Nanobody variants against an actinomycete nuclear transport factor 2 family protein

A phenylalanine on a target helix, with acidic and basic residues close by, is the most distinctive residue of this site. The target is a nuclear transport factor 2 family protein from Actinomycetes, and the binder is a nanobody (VHH). All structures here are computed, and every effect on binding is judged from how a prediction model rates the interface, with nothing measured.

Target sequence: MIRKSLAIAALAGLAVVPGTAHADISPAESAARAYIAALLSHNAANVPFAPDAHRVENGVPTGFSAADLRFQLEFGPQYRIITAIHDLTVTANGTHVDAHYWLDTGLFGVKLKTAEVTESFEVPGGLIKEIDATFV

Starting nanobody: EVQLVESGGGLVQPGGSLTLSCAASGFTISGKTMAWYRQAPGKKRELVAGIHGTGIKGYMDSVKGRFTISRDNAKNSVYLQMNSLRAEDTAVYYCATDVDVDGSFIQVWGQGTLVTVSS

Structure prediction before any mutation:
């Protein structure tokens, strides 16, 4: 009987974005950058989440699994108003990644708010397990 | 044993319709976020549609108004009704979710079902 246990391996094989200009980027840094890129692109299918990934924003749990987080990134109206991410700094230390960036929002061509985001990731085995974001 | 099995793929002409099914075994889908993905050869995998555990549905922009996701908890199954099919909908379609097995989450993917839209 053929089990589909290889499904986990197939998801893990997309942790690194092929052909990027960032040679020698750690799997942890690559995963965090993929998440941040998805905030703007809304393409979360290939963000390397661990199945039990969870997210806290400003101290409030807001994401509870890989499937939940992908659903929110793809379809959540709160991400659809994001128009730009700029001044991104990403620093990896082992499986821990710190990111700092500015996030612009807008509707109907009108700029609404720019938020300063401080975000950390835990990325054991190249898969995002924990996300902690603070923004003002 | 935890498993998802897709079915219902096939060859269809542009403008046609198909219904994909995803049957779960070894766990219950009730309360889980379920999703349909697709991947065409040489293309990145896309999240096509999702149904949140609360029942809220989401669709990628190119399929809105044409595709409908639904769940039937009694049959432990998820469906994707695909109408007004186009050549660009040609792909292998997969259903997927995350399952808590004895305190450990695992990702569960089906084997995929091929949809070919060709005149």
């Amino acid at each position: 009987m053929i089990r589909k246990s290889l499904a986990i391996a197939a998801l893990a094989g997309l942790a690194v974005v092929p052909g990027t200009a960032h040679a020698d980027i750690s799997p942890a840094e690559s995963a965090a950058r993929a998440y941040i890129a998805a905030l703007l692109s809304h393409n979360a299918a290939n963000v390397p989440f661990a199945p039990d990934a969870h997210r806290v924003e400003n101290g409030v749990p807001t994401g509870f699994s890989a499937a939940d987080l992908r659903f929110q990134l793809e379809f959540g109206p709160q991400y659809r108003i994001i128009t730009a991410i700029h001044d991104l700094t990403v620093t990896a230390n082992g499986t821990h990644v710190d990111a700092h960036y500015w996030l612009d929002t807008g509707l109907f061509g009108v700029k609404l708010k720019t938020a300063e985001v401080t975000e950390s990731f835990e990325v054991p085995g190249g898969l995002i397990k924990e996300i902690d974001a603070t923004f003002v | 044993e935890v498993q998802l099995v897709e079915s219902g793929g096939g060859l269809v002409q542009p403008g046609g319709s198909l219904t994909l099914s995803c049957a779960a075994s070894g766990f219950t889908i009730s309360g889980k976020t379920m999703a349909w993905y697709r991947q065409a050869p040489g293309k990145k995998r896309e999240l096509v549609a999702g149904i949140h555990g609360t029942g809220i549905k989401g669709y990628m922009d190119s399929v809105k108004g044409r595709f409908t996701i639904s769940r039937d908890n009694a049959k432990n199954s998820v469906y994707l009704q695909m109408n007004s099919l186009r050549a660009e909908d040609t792909a292998v379609y997969y259903c997927a979710t995350d399952v808590d097995v004895d305190g450990s989450f695992i990702q569960v993917w089906g084997q995929g079902t091929l949809v070919t839209v060709s005149s």

Numbering is sequential along each chain and follows no antibody scheme. The target's phenylalanine is F71, which meets binder residues T33 and H52 in the starting design. The binder's CDR3 lies against target P51, D52 and S65 to A67, while its framework reaches A45, N46, R70, E74, F75 and R80. Each trial mutates the current lead and is compared with it.

Trial 1 changes H to F at position 52, in CDR2, and ranks far lower. The histidine hydrogen bonds to target D68 and rests against F71, whereas the phenylalanine variant cannot be placed reliably on the target. Phenylalanine keeps a ring but has no polar nitrogen, so the missing bond to D68 is a likely cause. H52 stays.

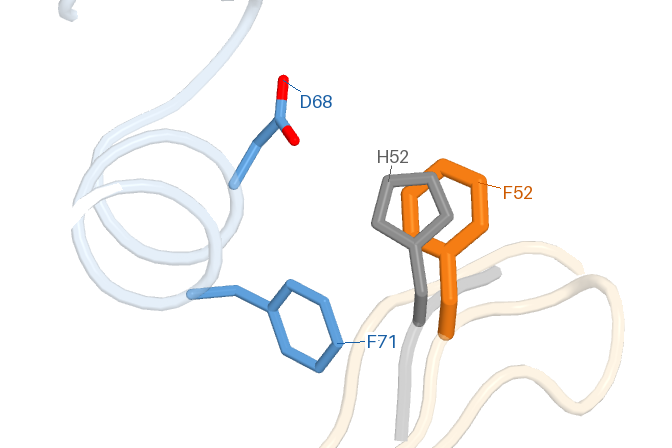
H to F at position 52, laid onto the earlier pose, with the old side chain gray, the new one orange and target D68 and F71 blue. Dashes in these pictures mark polar contacts in a single prediction; some don't hold up in repeat predictions, and the text doesn't count them.

Trial 2, G to F at position 58 in CDR2, is predicted to be strongly deleterious. The glycine only grazes target F71 and F75, and the mutant has no dependable binding pose. Adding a ring beside two others can give good packing, but here there is probably no room for it. G58 is kept.

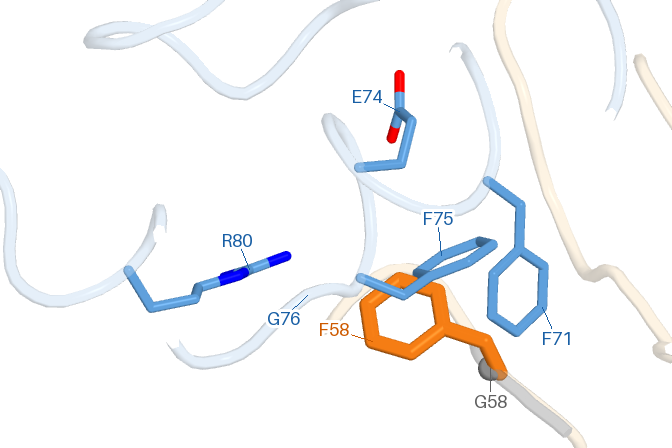
G to F at position 58, laid onto the earlier pose near target F71, E74 and F75.

Trial 3 changes D to N at position 98, in CDR3, and is predicted to impair binding severely. The aspartate sits against target P51, S65, A66 and A67 and hydrogen bonds to the backbone of A66 and A67. With asparagine, the placement becomes uncertain. Backbone NH groups at the start of a helix favor a negative charge, which may be why a neutral amide of similar size cannot substitute. The mutation is dropped.

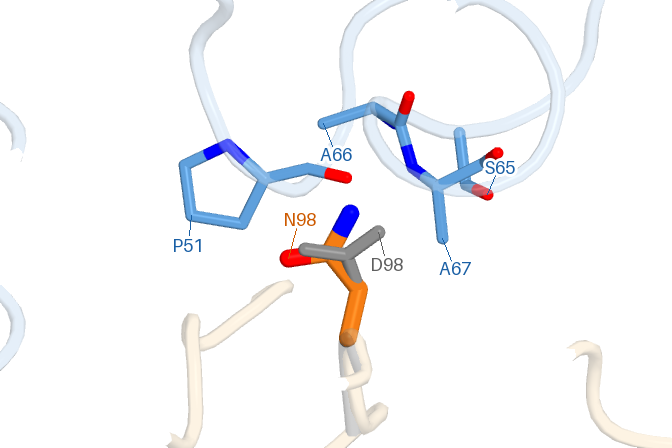
D to N at position 98, laid onto the earlier pose with target P51, S65, A66 and A67.

In trial 4, D to F at position 98 ranks far lower. No reliable pose remains in place of the aspartate's close fit to target A66 and A67. A phenyl ring cannot make those backbone hydrogen bonds, and its bulk probably adds to the problem. The starting design is still the current lead.

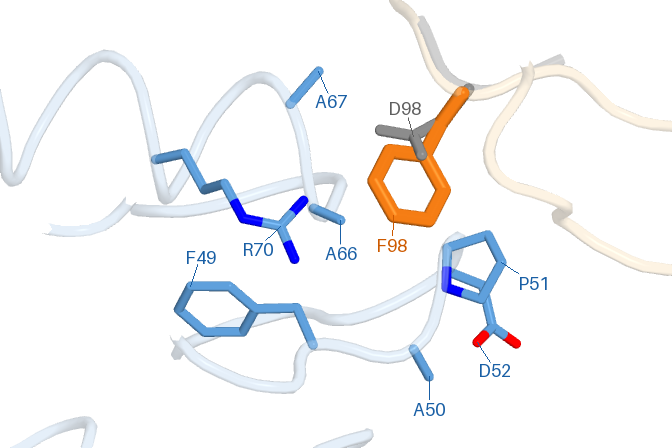
D to F at position 98, laid onto the earlier pose among target P51, A66, A67 and R70.

Trial 5, Q to E at position 107 in CDR3, is predicted to improve binding. The glutamine lies against target P51, while the glutamate forms a salt bridge with target R70. The two side chains are almost the same shape, so the gain most likely comes from the new charge pairing. This variant becomes the current lead.

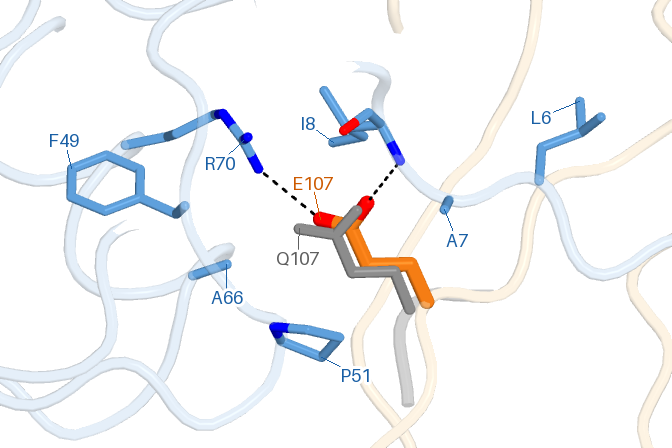
Q to E at position 107, with target F49, P51, A66 and R70.

Trial 6 changes Y to H at position 59, in CDR2, and ranks lower. Either residue makes only marginal contact with target F75, but with histidine the binder shifts and its H52 loses the hydrogen bond to target D68. The tyrosine may help position CDR2, although its own target contact does not explain the shift. Y59 is retained.

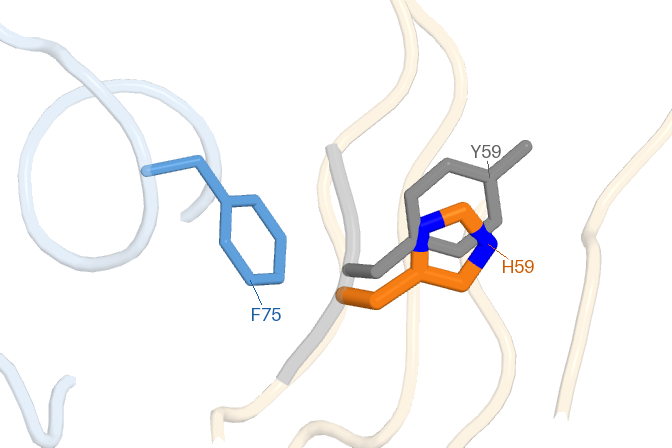
Y to H at position 59, beside target F75.

Trial 7, T to Y at position 33 in CDR1, is predicted to be very harmful. The threonine nestles against target A67 and F71, and the tyrosine variant has no well-defined pose. A short side chain seems to suit this close approach to the helix, where a long aromatic one would push the surfaces apart. T33 stays.

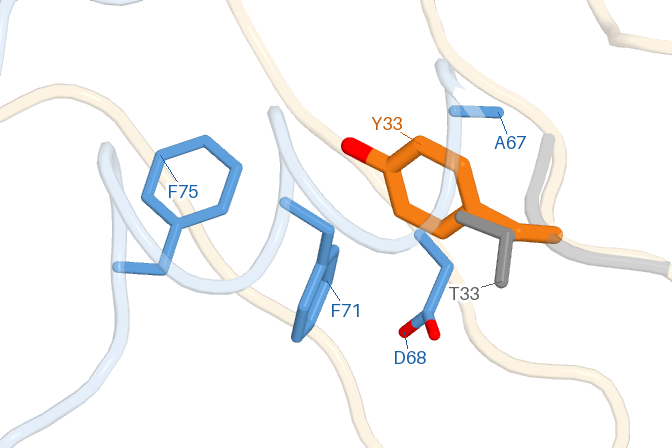
T to Y at position 33, laid onto the earlier pose near target A67, D68, F71 and F75.

In trial 8, H to W at position 52 ranks far below the current lead. The histidine's bond to target D68 and its contact with F71 give way to an uncertain placement. Tryptophan does have an NH donor, but on a larger ring system and in a different position. Together with trial 1, this suggests that the spot needs both compact size and a well-aimed donor. H52 is kept.

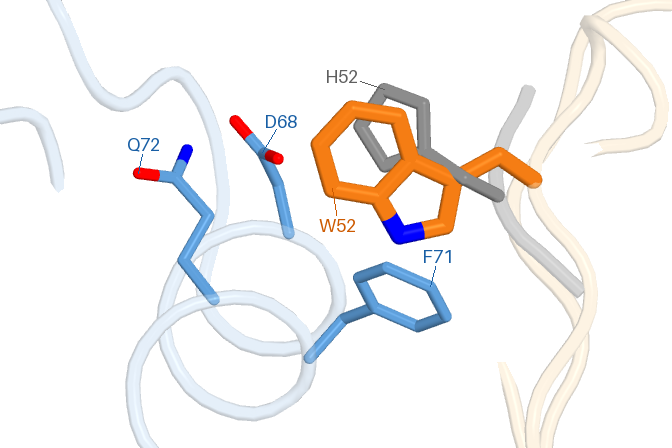
H to W at position 52, laid onto the earlier pose with target D68, F71 and Q72.

Trial 9 changes D to M at position 98 and is predicted to be highly deleterious. In the current lead, the aspartate hydrogen bonds to target S65 as well as to the backbone of A66 and A67. The methionine variant cannot be placed with confidence. Since an amide, a ring and a flexible nonpolar chain all fare badly, the carboxylate itself appears to matter. D98 remains.

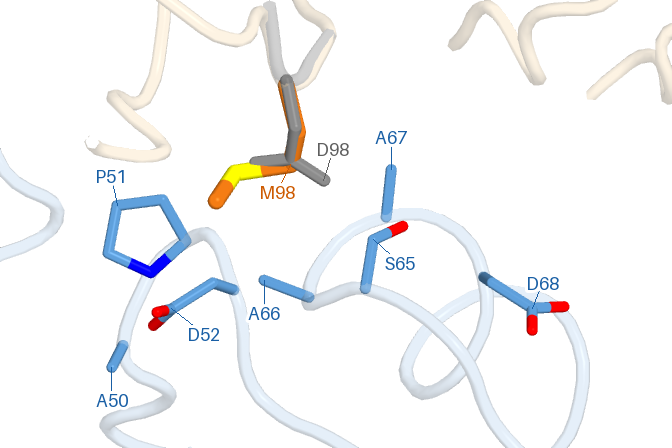
D to M at position 98, laid onto the earlier pose near target P51, S65, A66 and A67.

Trial 10, G to F at position 53 in CDR2, is predicted to be beneficial. The glycine has no consistent contact with the target, whereas the phenylalanine lies against target F64 and D68. The ring probably fills open space and buries nonpolar surface against F64, extending the interface next to binder H52. F53 joins E107 in the current lead.

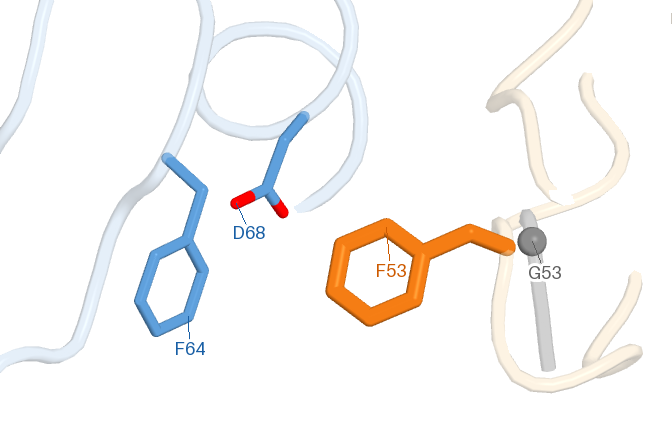
G to F at position 53, with target F64 and D68.

Trial 11 changes G to L at position 50, in CDR2, and ranks much lower. The glycine just brushes target F71 and F75, and with leucine no trustworthy pose emerges. The absence of a side chain may be what lets these target rings come close to the binder. G50 is kept.

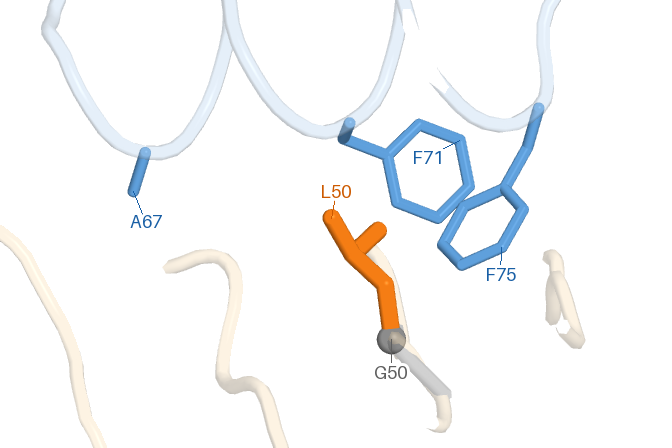
G to L at position 50, laid onto the earlier pose near target A67, F71 and F75.

In trial 12, F to M at position 105 in CDR3 ranks higher. The phenylalanine contacts target P51, D52 and S65, while the methionine keeps only P51 and D52. Elsewhere, binder R45 loses its hydrogen bond to the backbone of target A45. These contacts do not explain the gain, though a flexible chain may fit the loop more comfortably than a rigid ring. M105 is carried forward.

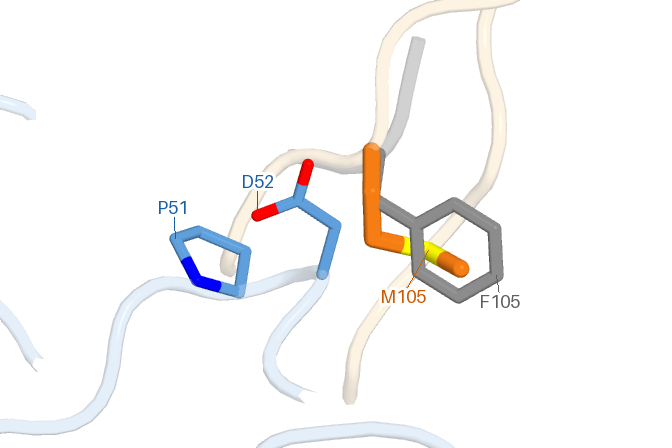
F to M at position 105, with the old binder laid onto the new pose beside target P51 and D52.

Trial 13, G to W at position 58, is predicted to impair binding greatly. Glycine allows a light touch on target F71 and F75, but the tryptophan variant has no reliable placement. As in trial 2, crowding by a large ring is the likely reason. The current lead is unchanged.

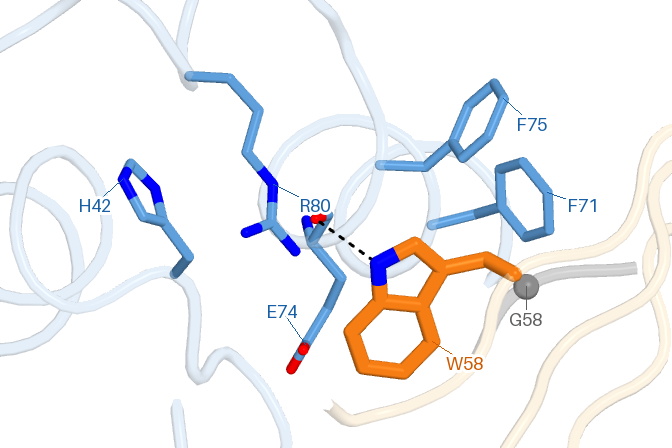
G to W at position 58, with target F71, E74, F75 and R80.

Trial 14 changes G to F at position 58, now alongside F53, M105 and E107, and ranks far lower. The glycine's glancing contact with target F71 and F75 is again replaced by an uncertain pose. Gains elsewhere do not rescue this mutation, which points to a local shortage of space. G58 stays.

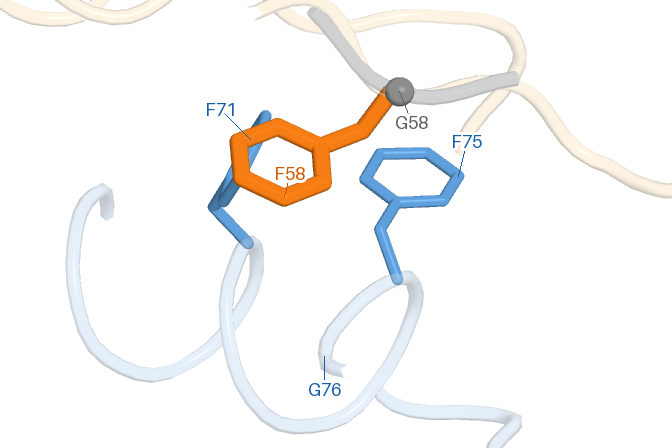
G to F at position 58, laid onto the earlier pose near target F71, F75 and G76.

Trial 15, T to L at position 97 in CDR3, is predicted to be very harmful. The threonine makes only faint contact with target A67, yet the leucine variant has no dependable pose. So slight a contact does not account for the drop, and the larger side chain may instead disturb the base of CDR3 and its neighbor D98. T97 is retained.

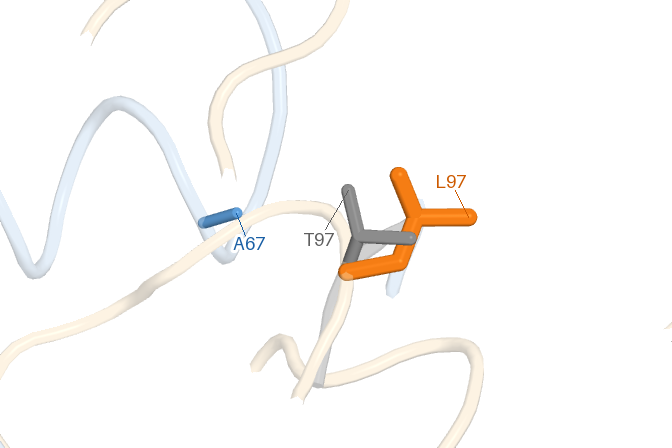
T to L at position 97, laid onto the earlier pose beside target A67.

The best design overall comes from trial 12 and combines Q to E at position 107, G to F at position 53 and F to M at position 105. It ranks far higher than the start, and its interface is predicted with confidence.

Final nanobody: EVQLVESGGGLVQPGGSLTLSCAASGFTISGKTMAWYRQAPGKKRELVAGIHFTGIKGYMDSVKGRFTISRDNAKNSVYLQMNSLRAEDTAVYYCATDVDVDGSMIEVWGQGTLVTVSS

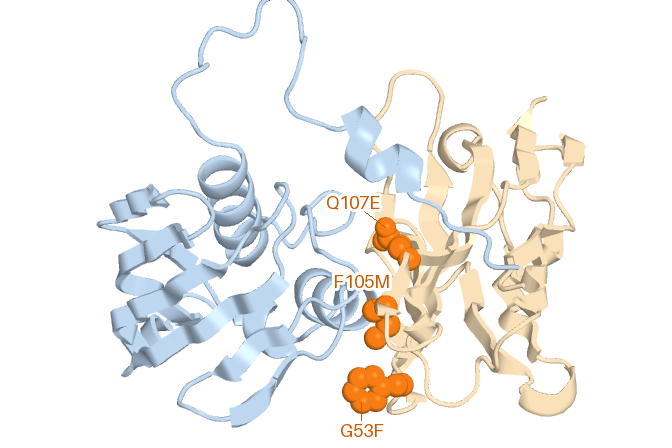
The whole final complex, with the target pale blue, the binder pale orange and the side chains that differ from the start as orange spheres.

Against this target, the predictions favor precise polar contacts around the start of the helix that carries F71. They call for aspartate at binder position 98, bonding to target S65 and the backbone of A66 and A67, and for histidine at position 52, bonding to target D68 while resting on F71. They also prefer glutamate at 107 to pair with target R70, phenylalanine at 53 to cover target F64, and methionine over phenylalanine at 105 beside target P51 and D52.

The framework supplies the rest of the modelled interface, though no trial tests it. Binder Y37 meets target A45, the backbone of binder R45 bonds to target N46, binder L47 lies against target R70, E74 and F75, and binder D61 forms a salt bridge with target R80.

Where the binder faces target A67, F71 and F75 closely, the predictions favor staying small, with threonine at 33 and 97 and glycine at 50 and 58. They argue against bulky side chains at those positions, neutral replacements for D98, larger rings at 52 and histidine in place of Y59. A residue that hardly contacts the target is not necessarily free to change, and the only added bulk predicted to help is at position 53, where there appears to be room for it.